# Designing a minibinder against a GOLD domain protein

The binder covers a patch made mostly of loops on a GOLD domain-containing protein from the spider Araneus ventricosus. Aromatic and aliphatic side chains make up much of this surface, with an arginine nearby on a strand.

Target sequence: MTNERKQLGADFEKLTIPPLCKKEISFEVKEANSNLEWEYDIKSKDIDFSLLFKGETLEPVELIPKQRTDTCYETEKGLFKCEKIGTYTMVLDNSYSWIYPKEVYIRAAINPPKHDNSEK

Starting binder, a helical protein of 77 residues: SYRMEALRLLEEQLTPDVREKVMRAMNEELERIVDDEEASRGEKRAMAADAGADIAQKFGASVALGQRAMELVLRAQ

Predicted structure:
């Protein structure tokens, strides 16, 4: 097996997503204009990625439509400005595959907005 | 689970070589059906039945087997 990509950092976590399943990672954003950033590596084949938002309404909103992605040559990186307070959910979806599980190494974080009136 | 029922059905009725080819073809058809965002639930059931029949004919398996296997994996989704 040949792996030519950079070694992943220690802060990556492993997710195994069985056939026909999906995994959700949710972040509670308490300050408007916080930034959600992520990076993930898929060991084999591909996965569907989407980003959902749920505020005070009952209906979640698809901020990033479901996209089939792979990381054969480089990791998938993203940055999203969370303009509204609420719950942001990354979805790693393997429901289209009944025989192939997916192993995903991922890190993600919410960073608060920078304010001009910071006194220190 | 429906996935395990589909696996058992294929293992009981197909040789290992044919089973592997059928399983891969079913995976491709499931992906296509899932990716169709305009199709209703009923339309997806019809697509699965058609796909199962086509797969069965291609690999020399019974149409009933192909259709049942596809129905099971669609229900597992």
């Amino acid at each position: 097996m040949t792996n030519e990509r950079k070694q992943l950092g220690a802060d990556f976590e492993k997710l195994t997503i069985p056939p026909l399943c999906k995994k959700e990672i949710s972040f509670e954003v308490k300050e408007a204009n916080s930034n959600l950033e992520w990076e993930y590596d898929i060991k084999s084949k591909d996965i569907d990625f989407s980003l959902l938002f749920k505020g005070e309404t009952l209906e979640p909103v698809e901020l990033i439509p479901k996209q089939r992605t792979d990381t054969c040559y480089e990791t998938e990186k993203g940055l999203f400005k969370c303009e509204k307070i609420g719950t942001y959910t990354m979805v790693l979806d393997n429901s289209y595959s009944w025989i192939y599980p997916k192993e995903v190494y991922i890190r993600a974080a919410i960073n608060p907005p920078k304010h001009d009136n910071s006194e220190k | 689970s429906y996935r395990m029922e589909a696996l058992r059905l294929l293992e009981e009725q197909l040789t290992p070589d044919v089973r592997e080819k059928v399983m891969r073809a079913m995976n491709e058809e499931l992906e296509r059906i899932v990716d169709d965002e305009e199709a209703s639930r009923g339309e997806k059931r019809a697509m699965a039945a058609d796909a199962g029949a086509d797969i069965a004919q291609k690999f020399g398996a019974s149409v009933a087997l192909g259709q049942r296997a596809m129905e099971l994996v669609l229900r597992a989704q």

On the target, one loop supplies Ser95, Tyr96, Ser97, Trp98, Ile99 and Tyr100, another supplies Pro19 and Leu20, and the strand carries Arg68. The binder meets them with helices 1, 2 and 4 and its last residue. Nothing here is measured: the structures and outcomes are all computed predictions. Each trial edits the parent, the best design so far, and is compared with it.

1. With p.Asn27Glu, p.Leu30Phe and p.Glu31Lys in helix 2, the binder is predicted to bind the target far more readily. Glu27 keeps the asparagine's hydrogen bonds to the backbone of target Trp98 and Ile99, and adds others to Ser97 and Trp98. Leu30 lies against target Tyr96 and Trp98, whereas the larger Phe30 also reaches Leu20 and Ser97. Position 31 stays against target Tyr96 but trades a salt bridge with Arg68 for one with Asp46. Elsewhere, binder Leu10 loses its packing on target Trp98, binder Met23 its backbone hydrogen bond to that residue, and binder Gln77 its packing on target Leu20. Fuller coverage of the loop plausibly outweighs these losses, though no edit can be credited alone. All three are carried forward.

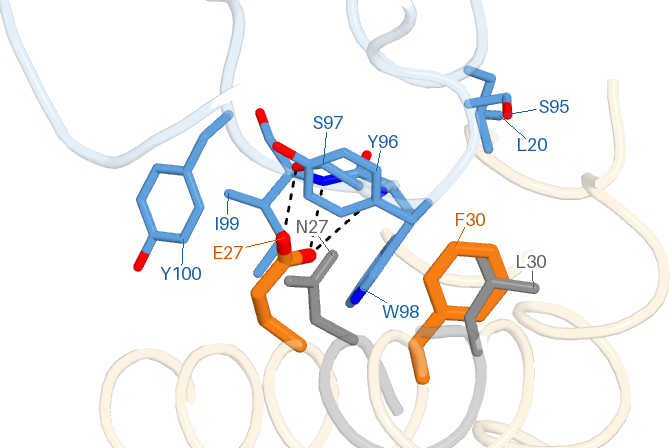
The edits p.Asn27Glu and p.Leu30Phe, old side chains gray and new ones orange, with target Leu20 and Ser95 through Tyr100 in blue. These views use one predicted model apiece and draw its polar contacts as dashes; some don't hold up in repeat predictions, and the text doesn't count them.

2. The edits p.Phe30Leu, p.Val34Leu and p.Val73Ile bring a large predicted loss in complex formation. In the parent, Phe30 spans both target loops, Val34 rests on target Tyr96, and Val73 in helix 4 meets target Trp98. The variant cannot be placed reliably, so its contacts are unknown. All three positions remain hydrophobic, which suggests that shape matters too. The parent is kept.

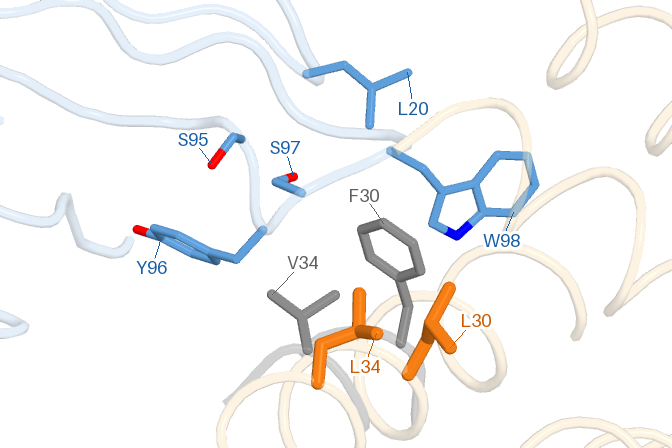
The edits p.Phe30Leu and p.Val34Leu with target Leu20, Tyr96 and Trp98.

3. For the binder carrying p.Val34Pro, p.Val73Met and p.Ala76Gly, predicted association is strongly disfavored relative to the parent. The original valines touch target Tyr96 and Trp98, and binder Ala76 grazes target Leu20. No dependable complex emerges after the edits. Proline lacks the backbone hydrogen that helices use for bonding, and glycine adds flexibility, so weakened helices are one possible cause.

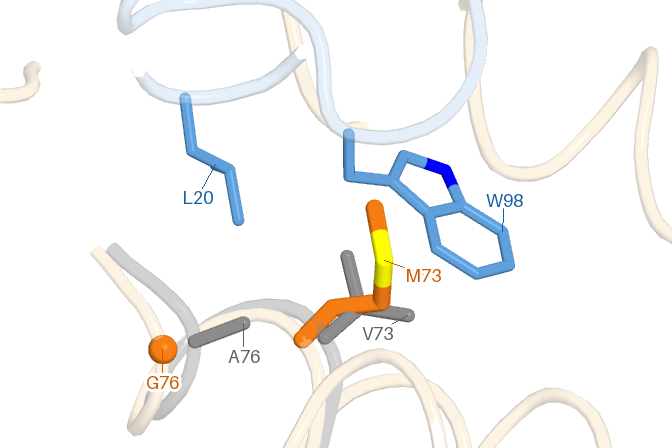
The edits p.Val73Met and p.Ala76Gly beside target Leu20 and Trp98.

4. Placed in the parent, p.Ala6Phe, p.Arg24Leu and p.Phe30Arg shift predicted binding sharply for the worse. Binder Ala6 only brushes target Trp98, as binder Arg24 does target Ile99 and Tyr100, while Phe30 is closely engaged. The new arrangement is uncertain. Putting a charge among target Leu20, Tyr96 and Trp98 could be costly, but that edit is not tested alone.

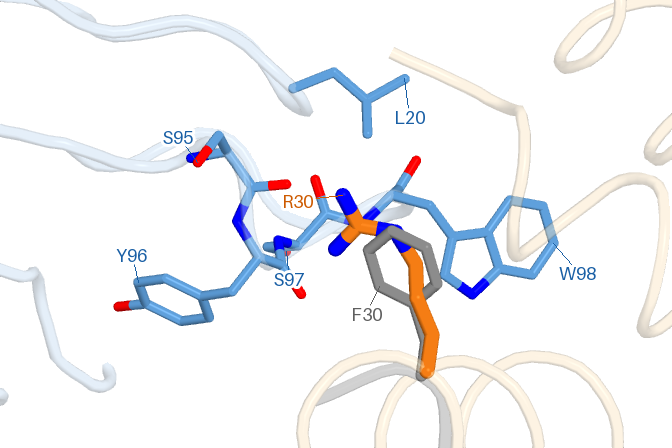
The edit p.Phe30Arg with target Leu20 and Ser95 through Trp98.

5. Together, p.Met26Phe, p.Phe30Leu and p.Val73Ile render the modelled binder much less sticky toward the target. All three parent residues press against target Trp98, and the variant has no trustworthy placement. Replacing a flexible methionine with a rigid ring while reshaping its neighbours may spoil the fit around the tryptophan.

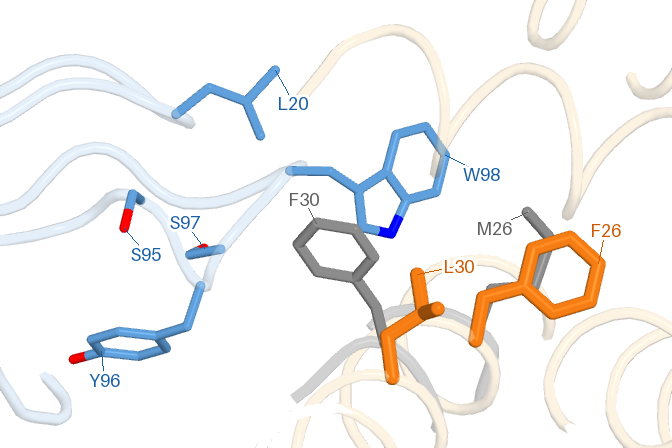
The edits p.Phe30Leu and p.Met26Phe near target Leu20, Tyr96 and Trp98.

6. With p.Glu27Ser, the binder is predicted to bind far less readily. Glu27 lies along target Ser97 through Tyr100 and hydrogen-bonds to that loop. The serine's contacts are unresolved, but it is probably too short to reach the backbone groups that both asparagine and glutamate engage.

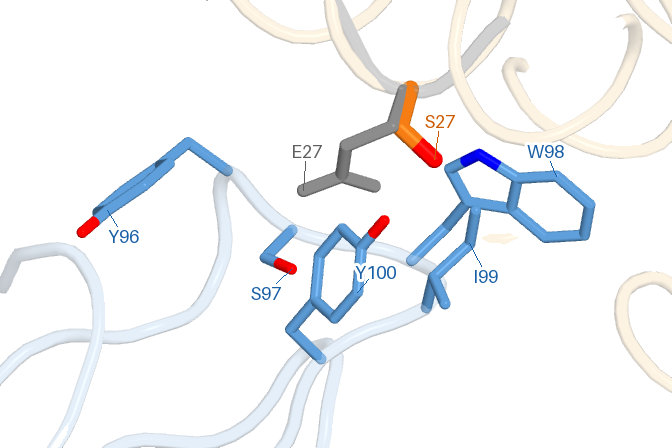
The edit p.Glu27Ser alongside target Tyr96 through Tyr100.

7. The computed consequence of p.Leu10Arg is a large loss in complex formation. Leu10, in helix 1, makes only glancing contact with target Trp98, yet the variant finds no reliable docking position. That contact does little to explain the result. A charge here might disturb the binder's own packing.

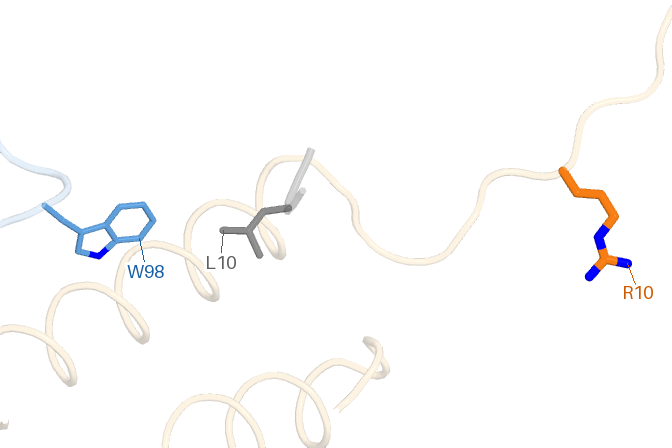
The edit p.Leu10Arg near target Trp98.

8. For the binder carrying p.Arg24Asp, predicted association is favored over the parent. Arg24, in helix 2, merely skims target Ile99 and Tyr100, whereas Asp24 forms a hydrogen bond with Tyr100. A short carboxylate is a good acceptor and seems to suit this end of the loop better than a long, flexible cation. The edit is carried forward into the new parent.

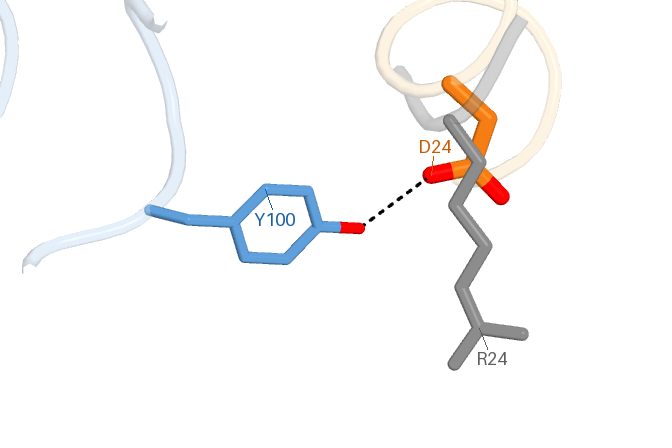
The edit p.Arg24Asp with target Tyr100.

9. Introduced into this parent, p.Arg3Glu shifts predicted binding very unfavorably. Arg3, in helix 1, lies against target Pro19 and Leu20 and hydrogen-bonds to the backbone of Trp98. The variant's position is unclear. Glutamate is shorter and cannot donate a hydrogen bond as arginine does, which may account for the loss.

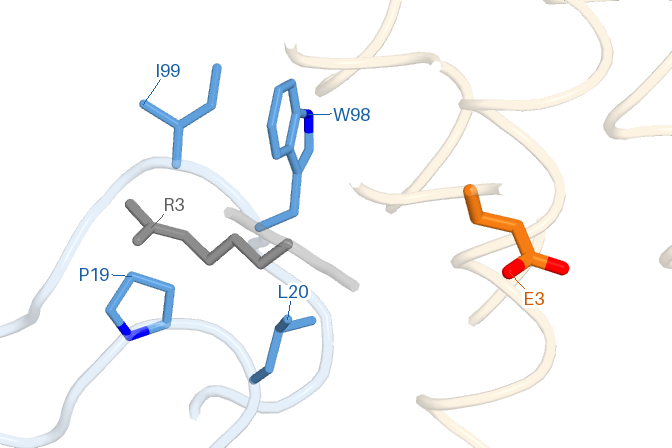
The edit p.Arg3Glu with target Pro19, Leu20, Trp98 and Ile99.

10. The edits p.Ala6Ile, p.Leu10Phe and p.Lys31Leu make the binder much less sticky in the prediction. Binder Ala6 and Leu10 sit at the fringe of target Trp98. In this parent, Lys31 leans on target Tyr96 and no longer bridges to Asp46. No credible complex is obtained, so crowding in helix 1 and the loss of the lysine both remain possible causes.

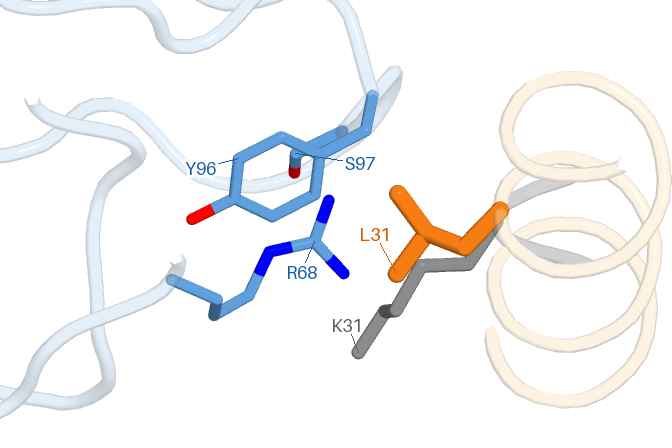
The edit p.Lys31Leu beside target Arg68, Tyr96 and Ser97.

11. Bearing p.Leu7Gln, p.Lys31Tyr and p.Val73Ala, the binder is expected to bind far less readily. Binder Leu7 and Val73 both contact target Trp98, and binder Lys31 contacts target Tyr96. The new contacts cannot be assigned. Making one of the tryptophan's partners polar and shrinking another plausibly erodes its hydrophobic seat, although the new tyrosine may also contribute.

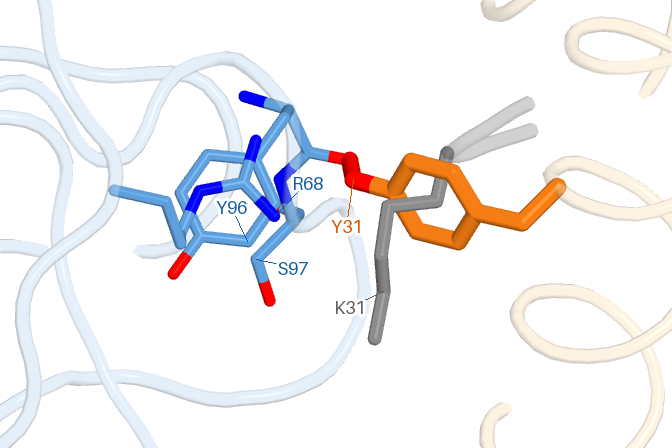
The edit p.Lys31Tyr with target Arg68, Tyr96 and Ser97.

12. Combining p.Met26Phe, p.Asp35Trp and p.Ala76Lys produces a large computed loss in complex formation. In the parent, Met26 touches target Trp98, Asp35 forms a salt bridge with target Arg68, and Ala76 just reaches target Leu20. The variant's geometry is uncertain. Tryptophan cannot keep the salt bridge, but that cost cannot be separated from the other edits.

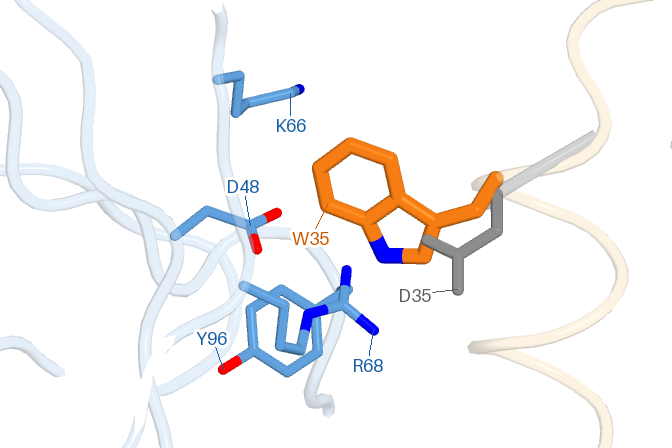
The edit p.Asp35Trp with target Asp48, Lys66, Arg68 and Tyr96.

13. For the binder carrying p.Gln77Ser, modelled association is heavily disfavored relative to the parent. Gln77, the binder's last residue, hydrogen-bonds to the backbone of target Ser95. The variant gives no firm picture of the interface, but serine, though also polar, probably lacks the reach.

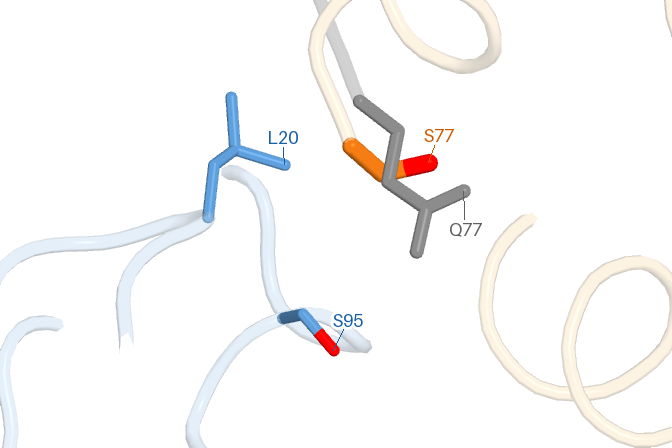
The edit p.Gln77Ser near target Leu20 and Ser95.

14. Placed in the parent, p.Ala6Tyr shifts predicted binding steeply downward. Ala6 lightly touches target Trp98, while Tyr6 makes no lasting contact with the target. Elsewhere, binder Lys31 regains its salt bridge with target Asp46, and binder Val73 reaches target Leu20. However, binder Arg3, Met23 and Glu27 lose their packing on target Leu20, Trp98 and Ile99, respectively. The bulky ring appears to rearrange the interface indirectly, at a cost the new contacts do not repay.

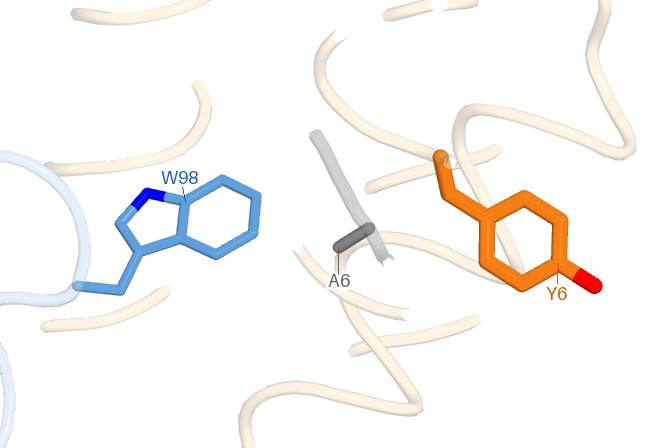
The edit p.Ala6Tyr with target Trp98.

15. The edit p.Arg3Tyr renders the modelled binder far less sticky. Tyr3 lies against target Leu20 and Trp98, but lacks the arginine's contact with Pro19 and its hydrogen bond to the Trp98 backbone. Read alongside trial 9, this suggests that the site favors arginine's combination of flexible reach and hydrogen-bond donation.

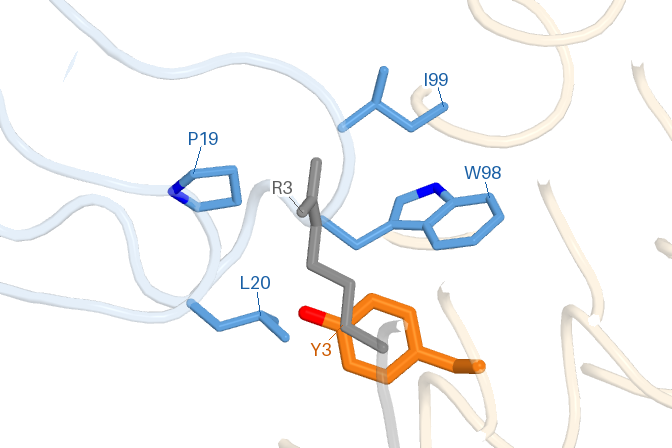
The edit p.Arg3Tyr beside target Pro19, Leu20, Trp98 and Ile99.

16. With p.Met26Leu, p.Phe30Leu and p.Lys31Met, the binder is predicted to bind much less readily. Between them, these helix 2 residues cover target Leu20 and Tyr96 through Trp98 in the parent, and the variant has no convincing placement. Every trial that restores Leu30 fares poorly, hinting that the ring matters, but each also carries other edits.

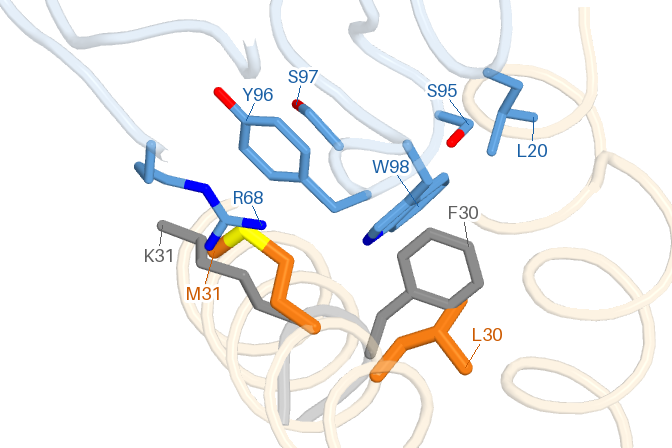
The edits p.Phe30Leu and p.Lys31Met with target Leu20, Arg68, Tyr96 and Trp98.

The best design overall comes from trial 8. It carries p.Arg24Asp, p.Asn27Glu, p.Leu30Phe and p.Glu31Lys, and is predicted to bind far better than the starting binder, with a confidently modelled interface.

Final sequence: SYRMEALRLLEEQLTPDVREKVMDAMEEEFKRIVDDEEASRGEKRAMAADAGADIAQKFGASVALGQRAMELVLRAQ

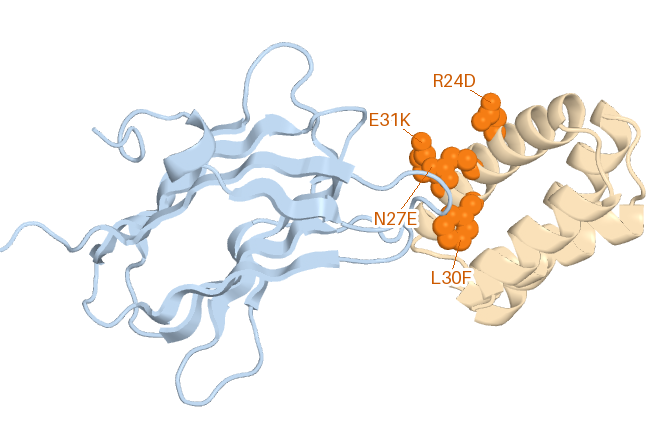
The whole final complex, with the target pale blue, the binder pale orange and the side chains that differ from the start as orange spheres.

The predictions favor a binder that gives target Trp98 a hydrophobic seat, built here from Leu7, Met23, Met26, Phe30 and Val73. An aromatic ring at position 30 also reaches target Leu20 and Tyr96, and binder Lys31 and Val34 add cover on that tyrosine. Support for these particular side chains comes from contacts and grouped edits.

Single edits give clearer evidence for the surrounding polar positions. They favor arginine at 3 for the target's Trp98 backbone, aspartate at 24 for Tyr100, glutamate at 27 for Ser97 and the adjoining backbone, and glutamine at 77 for the Ser95 backbone. Binder Asp35 also pairs with target Arg68, though it is never edited alone.

The predictions argue against shortening positions 27 or 77 to serine, replacing Arg3 with glutamate or tyrosine, or placing a bulky ring at 6 or an arginine at 10. They also counsel caution with helix-breaking residues, and with combined hydrophobic swaps around target Trp98, however conservative those look.